Designing an antibody against a bacterial DUF4377 protein

The target was a bacterial protein containing a DUF4377 domain. Its site combined strands and loops, with aromatic, aliphatic and charged side chains close together. The binder was an antibody Fv. All structures and binding effects described here were computed, and none was measured.

Target sequence: MKYLALLALLSSSAFAGGIDSDCTLNGKKLYGKVQVVTSFADFKVEEVHSFPDLKVEKKSSFADDCGEWEFVDSFPDFTIEYVTSFPDFKVEFVSSFPGLP

Starting binder: VH: QVQLQESGPGLVKPSQTLSLTCSFSGFSLTDAYLGVGWIRQPSGKGLEWLAHIDWEDDKVYNPSLKSRLTISKDTSKNQVSLKITSVTAADTAVYFCARLDEVHPRFDDWGQGTLVTVSS VL: DIQMTQSTSSLSASVGDRVTITCRASQDINKKLSWYQQKPGKAVKLLIYYALLLASGVPSRFSGSGSGTDYTLTISSLQQEDFATYFCLQFNSNPRTFGQGTKLEIK

Structure prediction before any mutation:
């Protein structure tokens, strides 16, 4: 069924590692200004080299589409903490074609 | 395939200026967050970081050597240069260049190194 | 300057052993620590960055951990090609400083 009439079940079946098809998780767009923190992050992230939930391109500015991240020291759009197990989602850093796999 | 290669004079006399060039391929210093750093290793000893330069032309020097160091880049030629003035025998080492990635800082690809000997 | 201390300069081990190499910073470095492998005649190789992230192409038997001042590189099952010298590097403060190295030798 391609309609959202299946509601929350369709949204969960459309997720890559829990990420909605509109590139959001827990109400946050997974693009923009990102700060790495040591605790109380919005998301726990595992960096991988294959089979990611999100392909991320590191941007110096204009991170305005899915998977485009500008790393900042303050005033982020969302925060991440790197982990080696039990992540909220897995990220692969790429040089082009960021977004959902 | 990121590759870096150091070139230098091999032998330099005391009090002269040592000039080193890092030529690289597989990336550009127009690429966000990337840079090139210089590290040296005297024979049988540990590694000493000297300087790095990044894609924004930000230059960072080891403070103990800063008065003698100059780092620069030529982005169009994919080259980074390091000059060390007033060399002494203490500057004898293998000199490495390496690619810096500043997002979670690390030197992720290294050249093979070039030996420079300071001898009268 | 932040001093990086690798308390063991030389370590003997056998193929198949679990090996732990430690690095201690003189002050908090906020996980801005990387681990490198050096063999004679070879380019230096990045293993681990940000204390725990595995570099591309590095076998999964290598892992890193630690925070604050105490950091650890672990090789879960030592292979013949792992006999080398291992260095840590801190990127928290200027100057960037290496540990003095730990040489891993065949027993």
């Amino acid at each position: 069924m391609k309609y959202l009439a299946l509601l929350a079940l369709l949204s969960s079946s459309a997720f890559a590692g829990g990420i909605d098809s509109d590139c959001t998780l827990n109400g946050k767009k997974l693009y923009g200004k990102v700060q790495v923190v040591t605790s109380f992050a919005d998301f726990k992230v595992e960096e991988v080299h294959s089979f990611p939930d999100l392909k991320v391109e590191k941007k110096s500015s204009f991170a305005d589409d899915c998977g485009e991240w500008e790393f900042v020291d303050s005033f982020p759009d969302f925060t991440i903490e790197y982990v080696t197990s039990f992540p909220d989602f897995k990220v692969e850093f790429v040089s082009s074609f960021p977004g959902l796999p | 395939q990121v590759q870096l290669q150091e070139s230098g004079p091999g032998l330099v006399k005391p009090s002269q200026t040592l000039s080193l060039t890092c030529s690289f391929s597989g990336f550009s210093l127009t690429d966000a967050y990337l840079g090139v750093g210089w590290i040296r290793q005297p024979s049988g000893k540990g590694l000493e970081w000297l300087a790095h330069i990044d894609w924004e032309d930000d230059k960072v020097y080891n403070p103990s050597l800063k008065s003698r160091l100059t780092i620069s880049k030529d982005t169009s030629k994919n080259q980074v240069s390091l000059k060390i003035t007033s060399v002494t025998a203490a500057d004898t080492a293998v000199y490495f260049c390496a690619r810096l990635d500043e997002v979670h800082p690390r030197f992720d690809d290294w050249g093979q190194g070039t030996l420079v000997t300071v001898s009268s | 300057d932040i001093q990086m201390t690798q308390s063991t300069s030389s370590l003997s081990a056998s193929v198949g052993d679990r090996v732990t190499i430690t690095c201690r910073a003189s002050q908090d470095i906020n996980k801005k620590l990387s681990w490198y492998q050096q063999k004679p005649g070879k380019a230096v190789k990045l293993l681990i960055y940000y204390a725990l992230l595995l570099a591309s192409g590095v076998p999964s038997r290598f892992s890193g951990s630690g925070s604050g001042t105490d950091y650890t590189l672990t090789i879960s099952s030592l292979q013949q090609e792992d006999f080398a010298t291992y260095f840590c590097l801190q990127f928290n403060s200027n100057p960037r400083t290496f540990g003095q190295g730990t040489k891993l030798e065949i027993k």

Binder positions carry H: for the heavy chain or L: for the light chain and are numbered sequentially along each chain. Target residues have no prefix. At the start, the heavy chain met K58, K59, S60 and F71, the light chain met E47, H49 and T84, and both touched V36 and Y82. This design served as the first lead.

As for Y to D at position L:50, L to F at L:53 and S to R at L:56, the binder ended up with far worse predicted binding. These CDR-L2 residues had rested against V36 and Y82, Y82, and H49, respectively. The variant had no reliable pose. A charge beside nonpolar V36 may have been costly, but the three effects could not be separated.

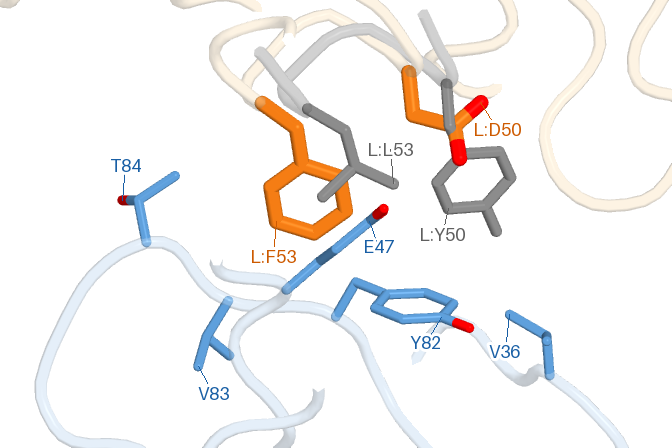
Y to D at L:50 and L to F at L:53 near V36 and Y82, with old side chains gray, new ones orange and target residues blue. In every panel, a dashed line is a polar contact in that particular model; a bond that most other predictions lack is treated as absent in the text.

The binder was next changed by Y to V at framework position L:49, and predicted binding suffered. The tyrosine had hydrogen-bonded to E47, and the variant could not be placed with confidence. The lost bond may have gone uncompensated, or the branched valine may have fitted poorly.

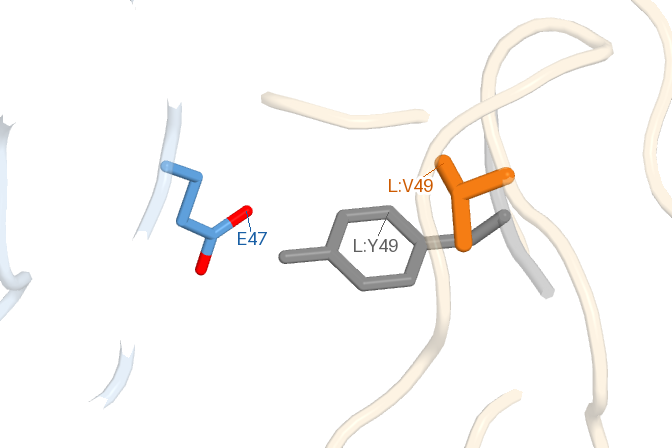
Y to V at L:49 beside E47.

H to L at position H:104 with L to N at L:52 probably left the binder holding more tightly, according to the prediction. In CDR-H3, the histidine had touched V36, F71 and Y82, hydrogen-bonding to the last. Leucine lay against Y82 and F93, plausibly good partners for a nonpolar side chain. The asparagine only grazed T84, where leucine had packed. Elsewhere, H:Y33 gained packing against F71, and H:R106 left the like-charged K58 for a salt bridge with E47, while L:L54 lost a backbone hydrogen bond to H49. This became the current lead.

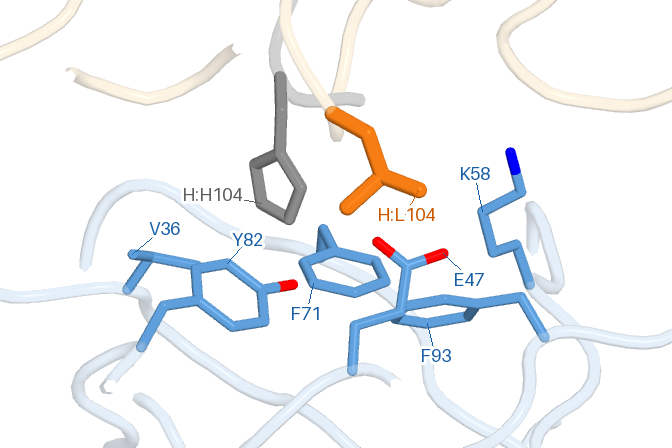
H to L at H:104 among V36, F71, Y82 and F93.

Y to G at position H:33 with D to N at H:101 seemed to hurt predicted binding severely. H:Y33, in CDR-H1, had lain against K58, K59 and F71 and hydrogen-bonded to the backbone of the latter two. H:D101 had formed a salt bridge with K58. The ring and the charge were removed together, and no dependable pose remained.

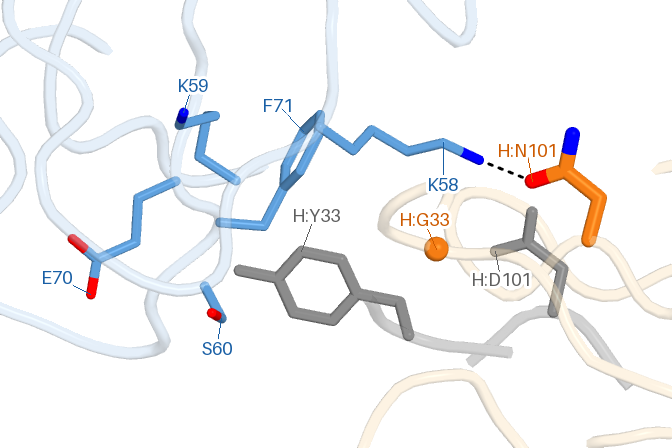
Y to G at H:33 and D to N at H:101 near K58, K59 and F71.

N to L at position L:52 made the binder bind better in the model. The restored leucine nestled against V83 and T84, probably covering nonpolar surface that asparagine had hardly reached, although the H:R106 salt bridge disappeared. This new lead differed from the start only at H:104, so that leucine was itself a predicted gain.

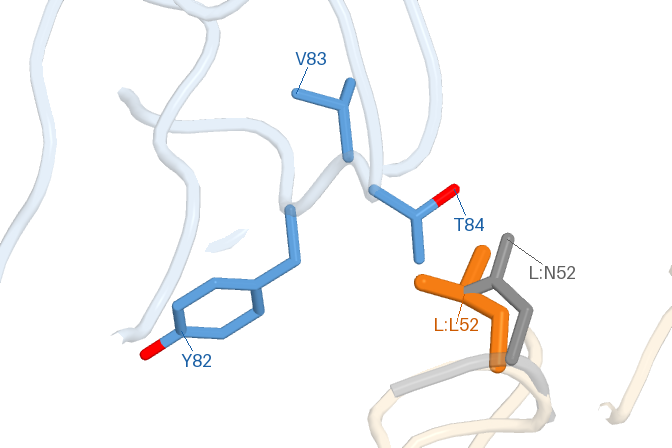
N to L at L:52 beside V83 and T84.

With Y to L at position H:33 and L to G at L:52, the binder ended up far weaker in prediction, with no trustworthy pose. Leucine lacked the tyrosine's ring and hydroxyl, and glycine offered V83 and T84 no side chain. Either loss could have mattered.

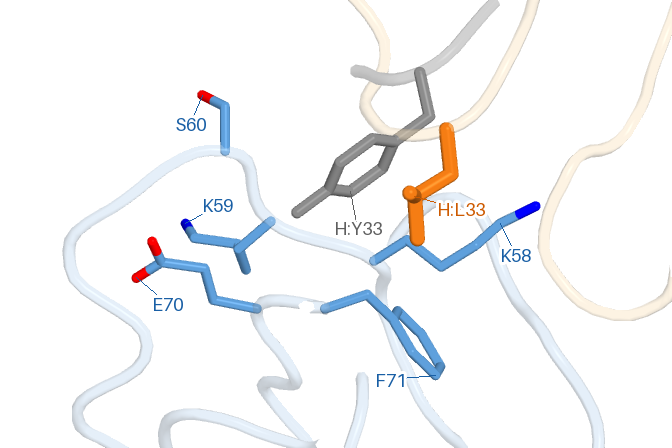
Y to L at H:33 near K58, K59 and F71.

The next changes were L to M at position H:104 and Y to F at L:50, and what followed was a predicted impairment. Methionine touched Y82 as well as F93, which by now was the leucine's only partner. Phenylalanine kept V36 but lost Y82, and L:L52 lost T84. Looser CDR-L2 packing may have outweighed the added contact.

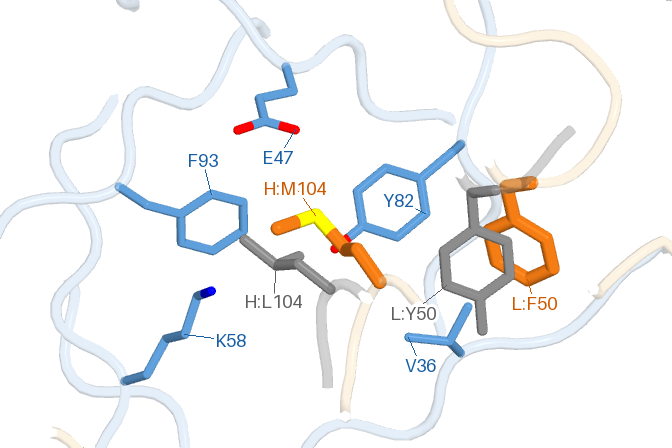
L to M at H:104 and Y to F at L:50 near V36, Y82 and F93.

Y to D at position H:33 with L to F at H:104 left the binder, by prediction, holding much less tightly. No convincing pose emerged. Aspartate could have complemented the nearby lysines in charge, but probably could not reproduce the ring's packing. Phenylalanine may also have crowded the space beside F93.

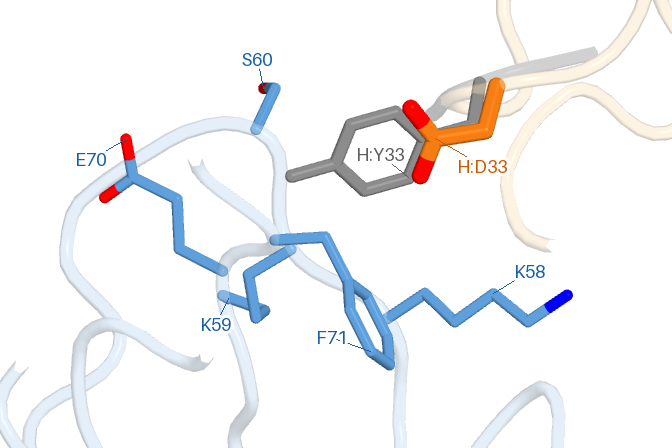
Y to D at H:33 near K58, K59 and F71.

Y to W at position H:33 with R to Y at H:106 appeared very harmful to modelled binding, and the pose was uncertain. The arginine had only brushed E47, so suspicion fell on the tryptophan, which was aromatic but bulkier than tyrosine and had a different hydrogen-bonding geometry.

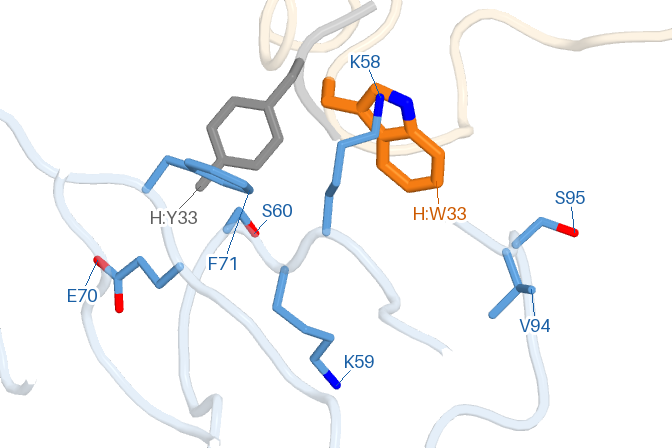
Y to W at H:33 near K58, K59 and F71, with the variant laid onto the earlier design's pose.

S to M at position L:56 made the binder bind about the same in the model. Methionine kept the serine's packing against H49 and added a backbone hydrogen bond to it, while H:L104 reached K58. The extra contacts brought no clear benefit, and the current lead stayed.

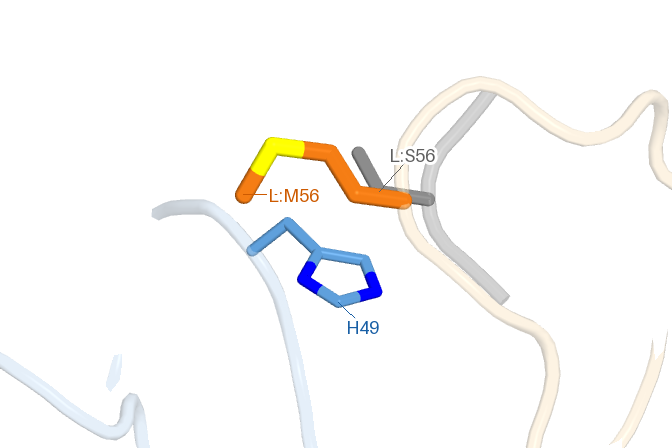
S to M at L:56 beside H49.

As for E to D at position H:102, L to F at H:104 and F to H at L:91, predicted binding ended up far worse, without a reliable pose. Only the leucine had steadily touched the target, at F93. A ring there may have been too large, although the other changes could have disturbed the CDR3 loops from within.

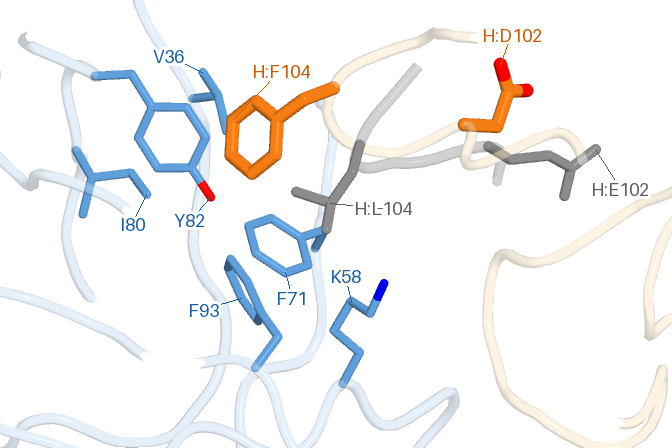
L to F at H:104 and E to D at H:102, with F71, Y82 and F93.

The binder was then changed by Y to G at position H:33, R to Y at H:106 and K to R at L:32. A large predicted loss followed, and the binder could not be confidently placed. H:R106 had hardly touched E47 and L:K32 had no stable contact, so removing the tyrosine from K58, K59 and F71 was the likeliest cause.

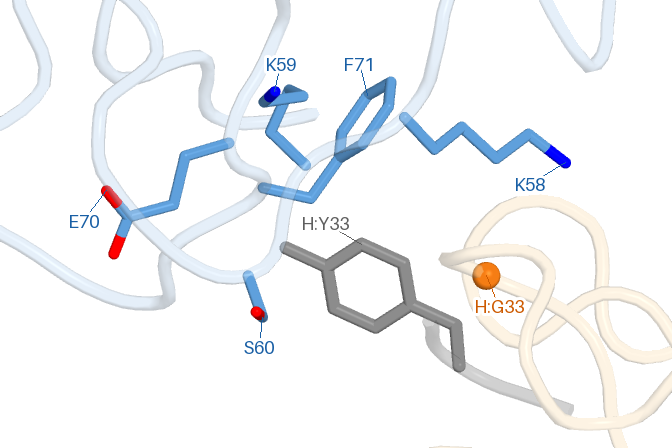
Y to G at H:33 near K58, K59 and F71.

Y to I at position L:49 with L to N at L:53 probably loosened binding, as modelled. Isoleucine only skimmed E47, to which tyrosine had hydrogen-bonded. Asparagine lay against T84, whereas leucine had covered Y82, and L:L52 lost V83. The H:R106 salt bridge with E47 returned but apparently did not offset these losses.

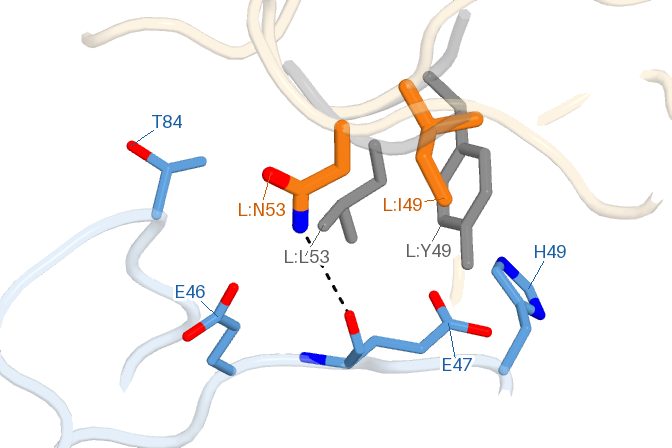
Y to I at L:49 and L to N at L:53 near E47 and T84, with the old binder laid onto the new pose.

N to E at position L:30, A to P at L:55 and S to M at L:56 together seemed to help predicted binding. Before and after, L:30 just grazed T38 and L:55 just grazed H49. Methionine again added the backbone bond to H49, but alone it had been neutral, so the contacts did not explain the gain. Proline may have stiffened the loop. All three changes were carried forward.

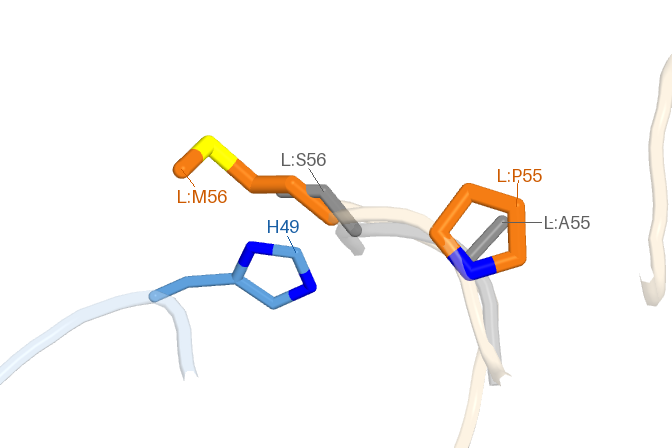
S to M at L:56 and A to P at L:55 beside H49.

V to T at position H:103, Y to G at L:49 and F to M at L:91 made the binder bind better in the model. Threonine kept the valine's contact with F71 and both packed against and hydrogen-bonded to K58, a plausible benefit of a hydroxyl on a similar shape. Glycine gave up the E47 bond, which was therefore dispensable in this combination, and L:91 remained without steady contact. L:K31 gained T38, while H:L104 lost F93. No single change could be credited, and all three entered the current lead.

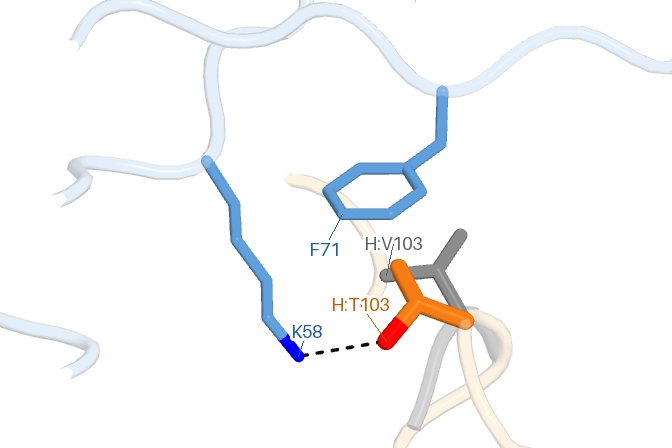
V to T at H:103 beside K58 and F71.

With Y to L at position H:33, L to N at L:52 and L to F at L:54, the binder ended up far worse in predicted binding and had no dependable pose. The tyrosine had gripped K58, K59 and F71, L:L52 had covered Y82, V83 and T84, and L:L54 had regained its backbone bond to H49. The first two changes probably sacrificed useful packing.

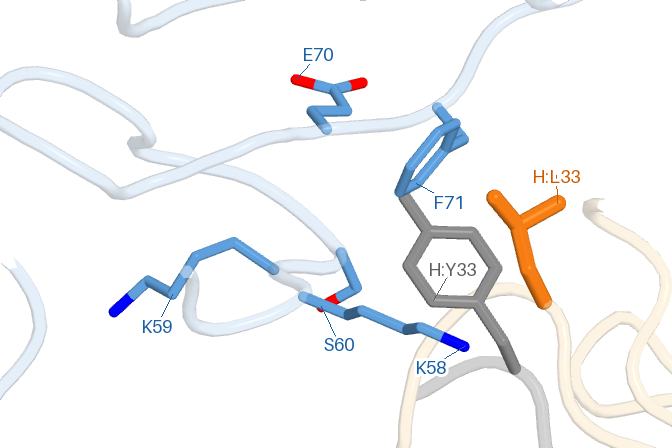
Y to L at H:33 near K58, K59 and F71.

The best design was the lead that introduced H:T103, L:G49 and L:M91, and it also carried H:L104, L:E30, L:P55 and L:M56. It had a confidently modelled interface and was predicted to bind far better than the start.

Final binder: VH: QVQLQESGPGLVKPSQTLSLTCSFSGFSLTDAYLGVGWIRQPSGKGLEWLAHIDWEDDKVYNPSLKSRLTISKDTSKNQVSLKITSVTAADTAVYFCARLDETLPRFDDWGQGTLVTVSS VL: DIQMTQSTSSLSASVGDRVTITCRASQDIEKKLSWYQQKPGKAVKLLIGYALLLPMGVPSRFSGSGSGTDYTLTISSLQQEDFATYFCLQMNSNPRTFGQGTKLEIK

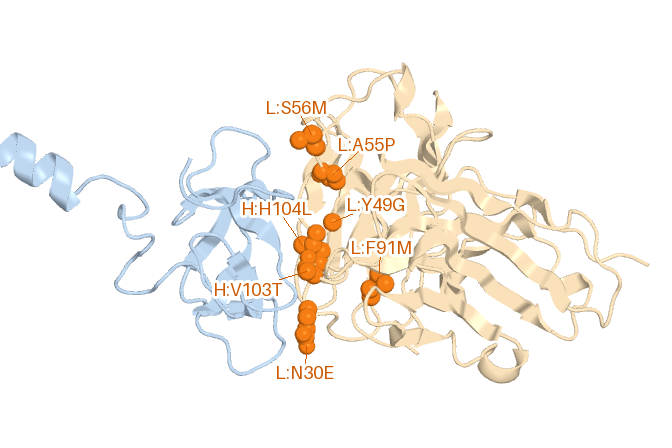
The final complex, with the target pale blue, the binder pale orange and side chains that differ from the start as orange spheres.

Overall, the predictions favored two anchoring regions. Around K58, K59 and F71, they favored tyrosine at H:33 for packing and backbone hydrogen bonds, with an acidic H:D101 and a small, polar H:T103 meeting K58. Around V36, Y82, V83 and T84, they favored tyrosine at L:50 and leucines at H:104, L:52 and L:53. H49 was held by backbone bonds from L:54 and L:56, while a bond to E47 was optional.

The predictions argued against valine at L:49 and asparagine at L:52. They also disfavored every variant that replaced H:Y33, L:Y50 or L:L53, or put phenylalanine at H:104, although those changes were always tested alongside others.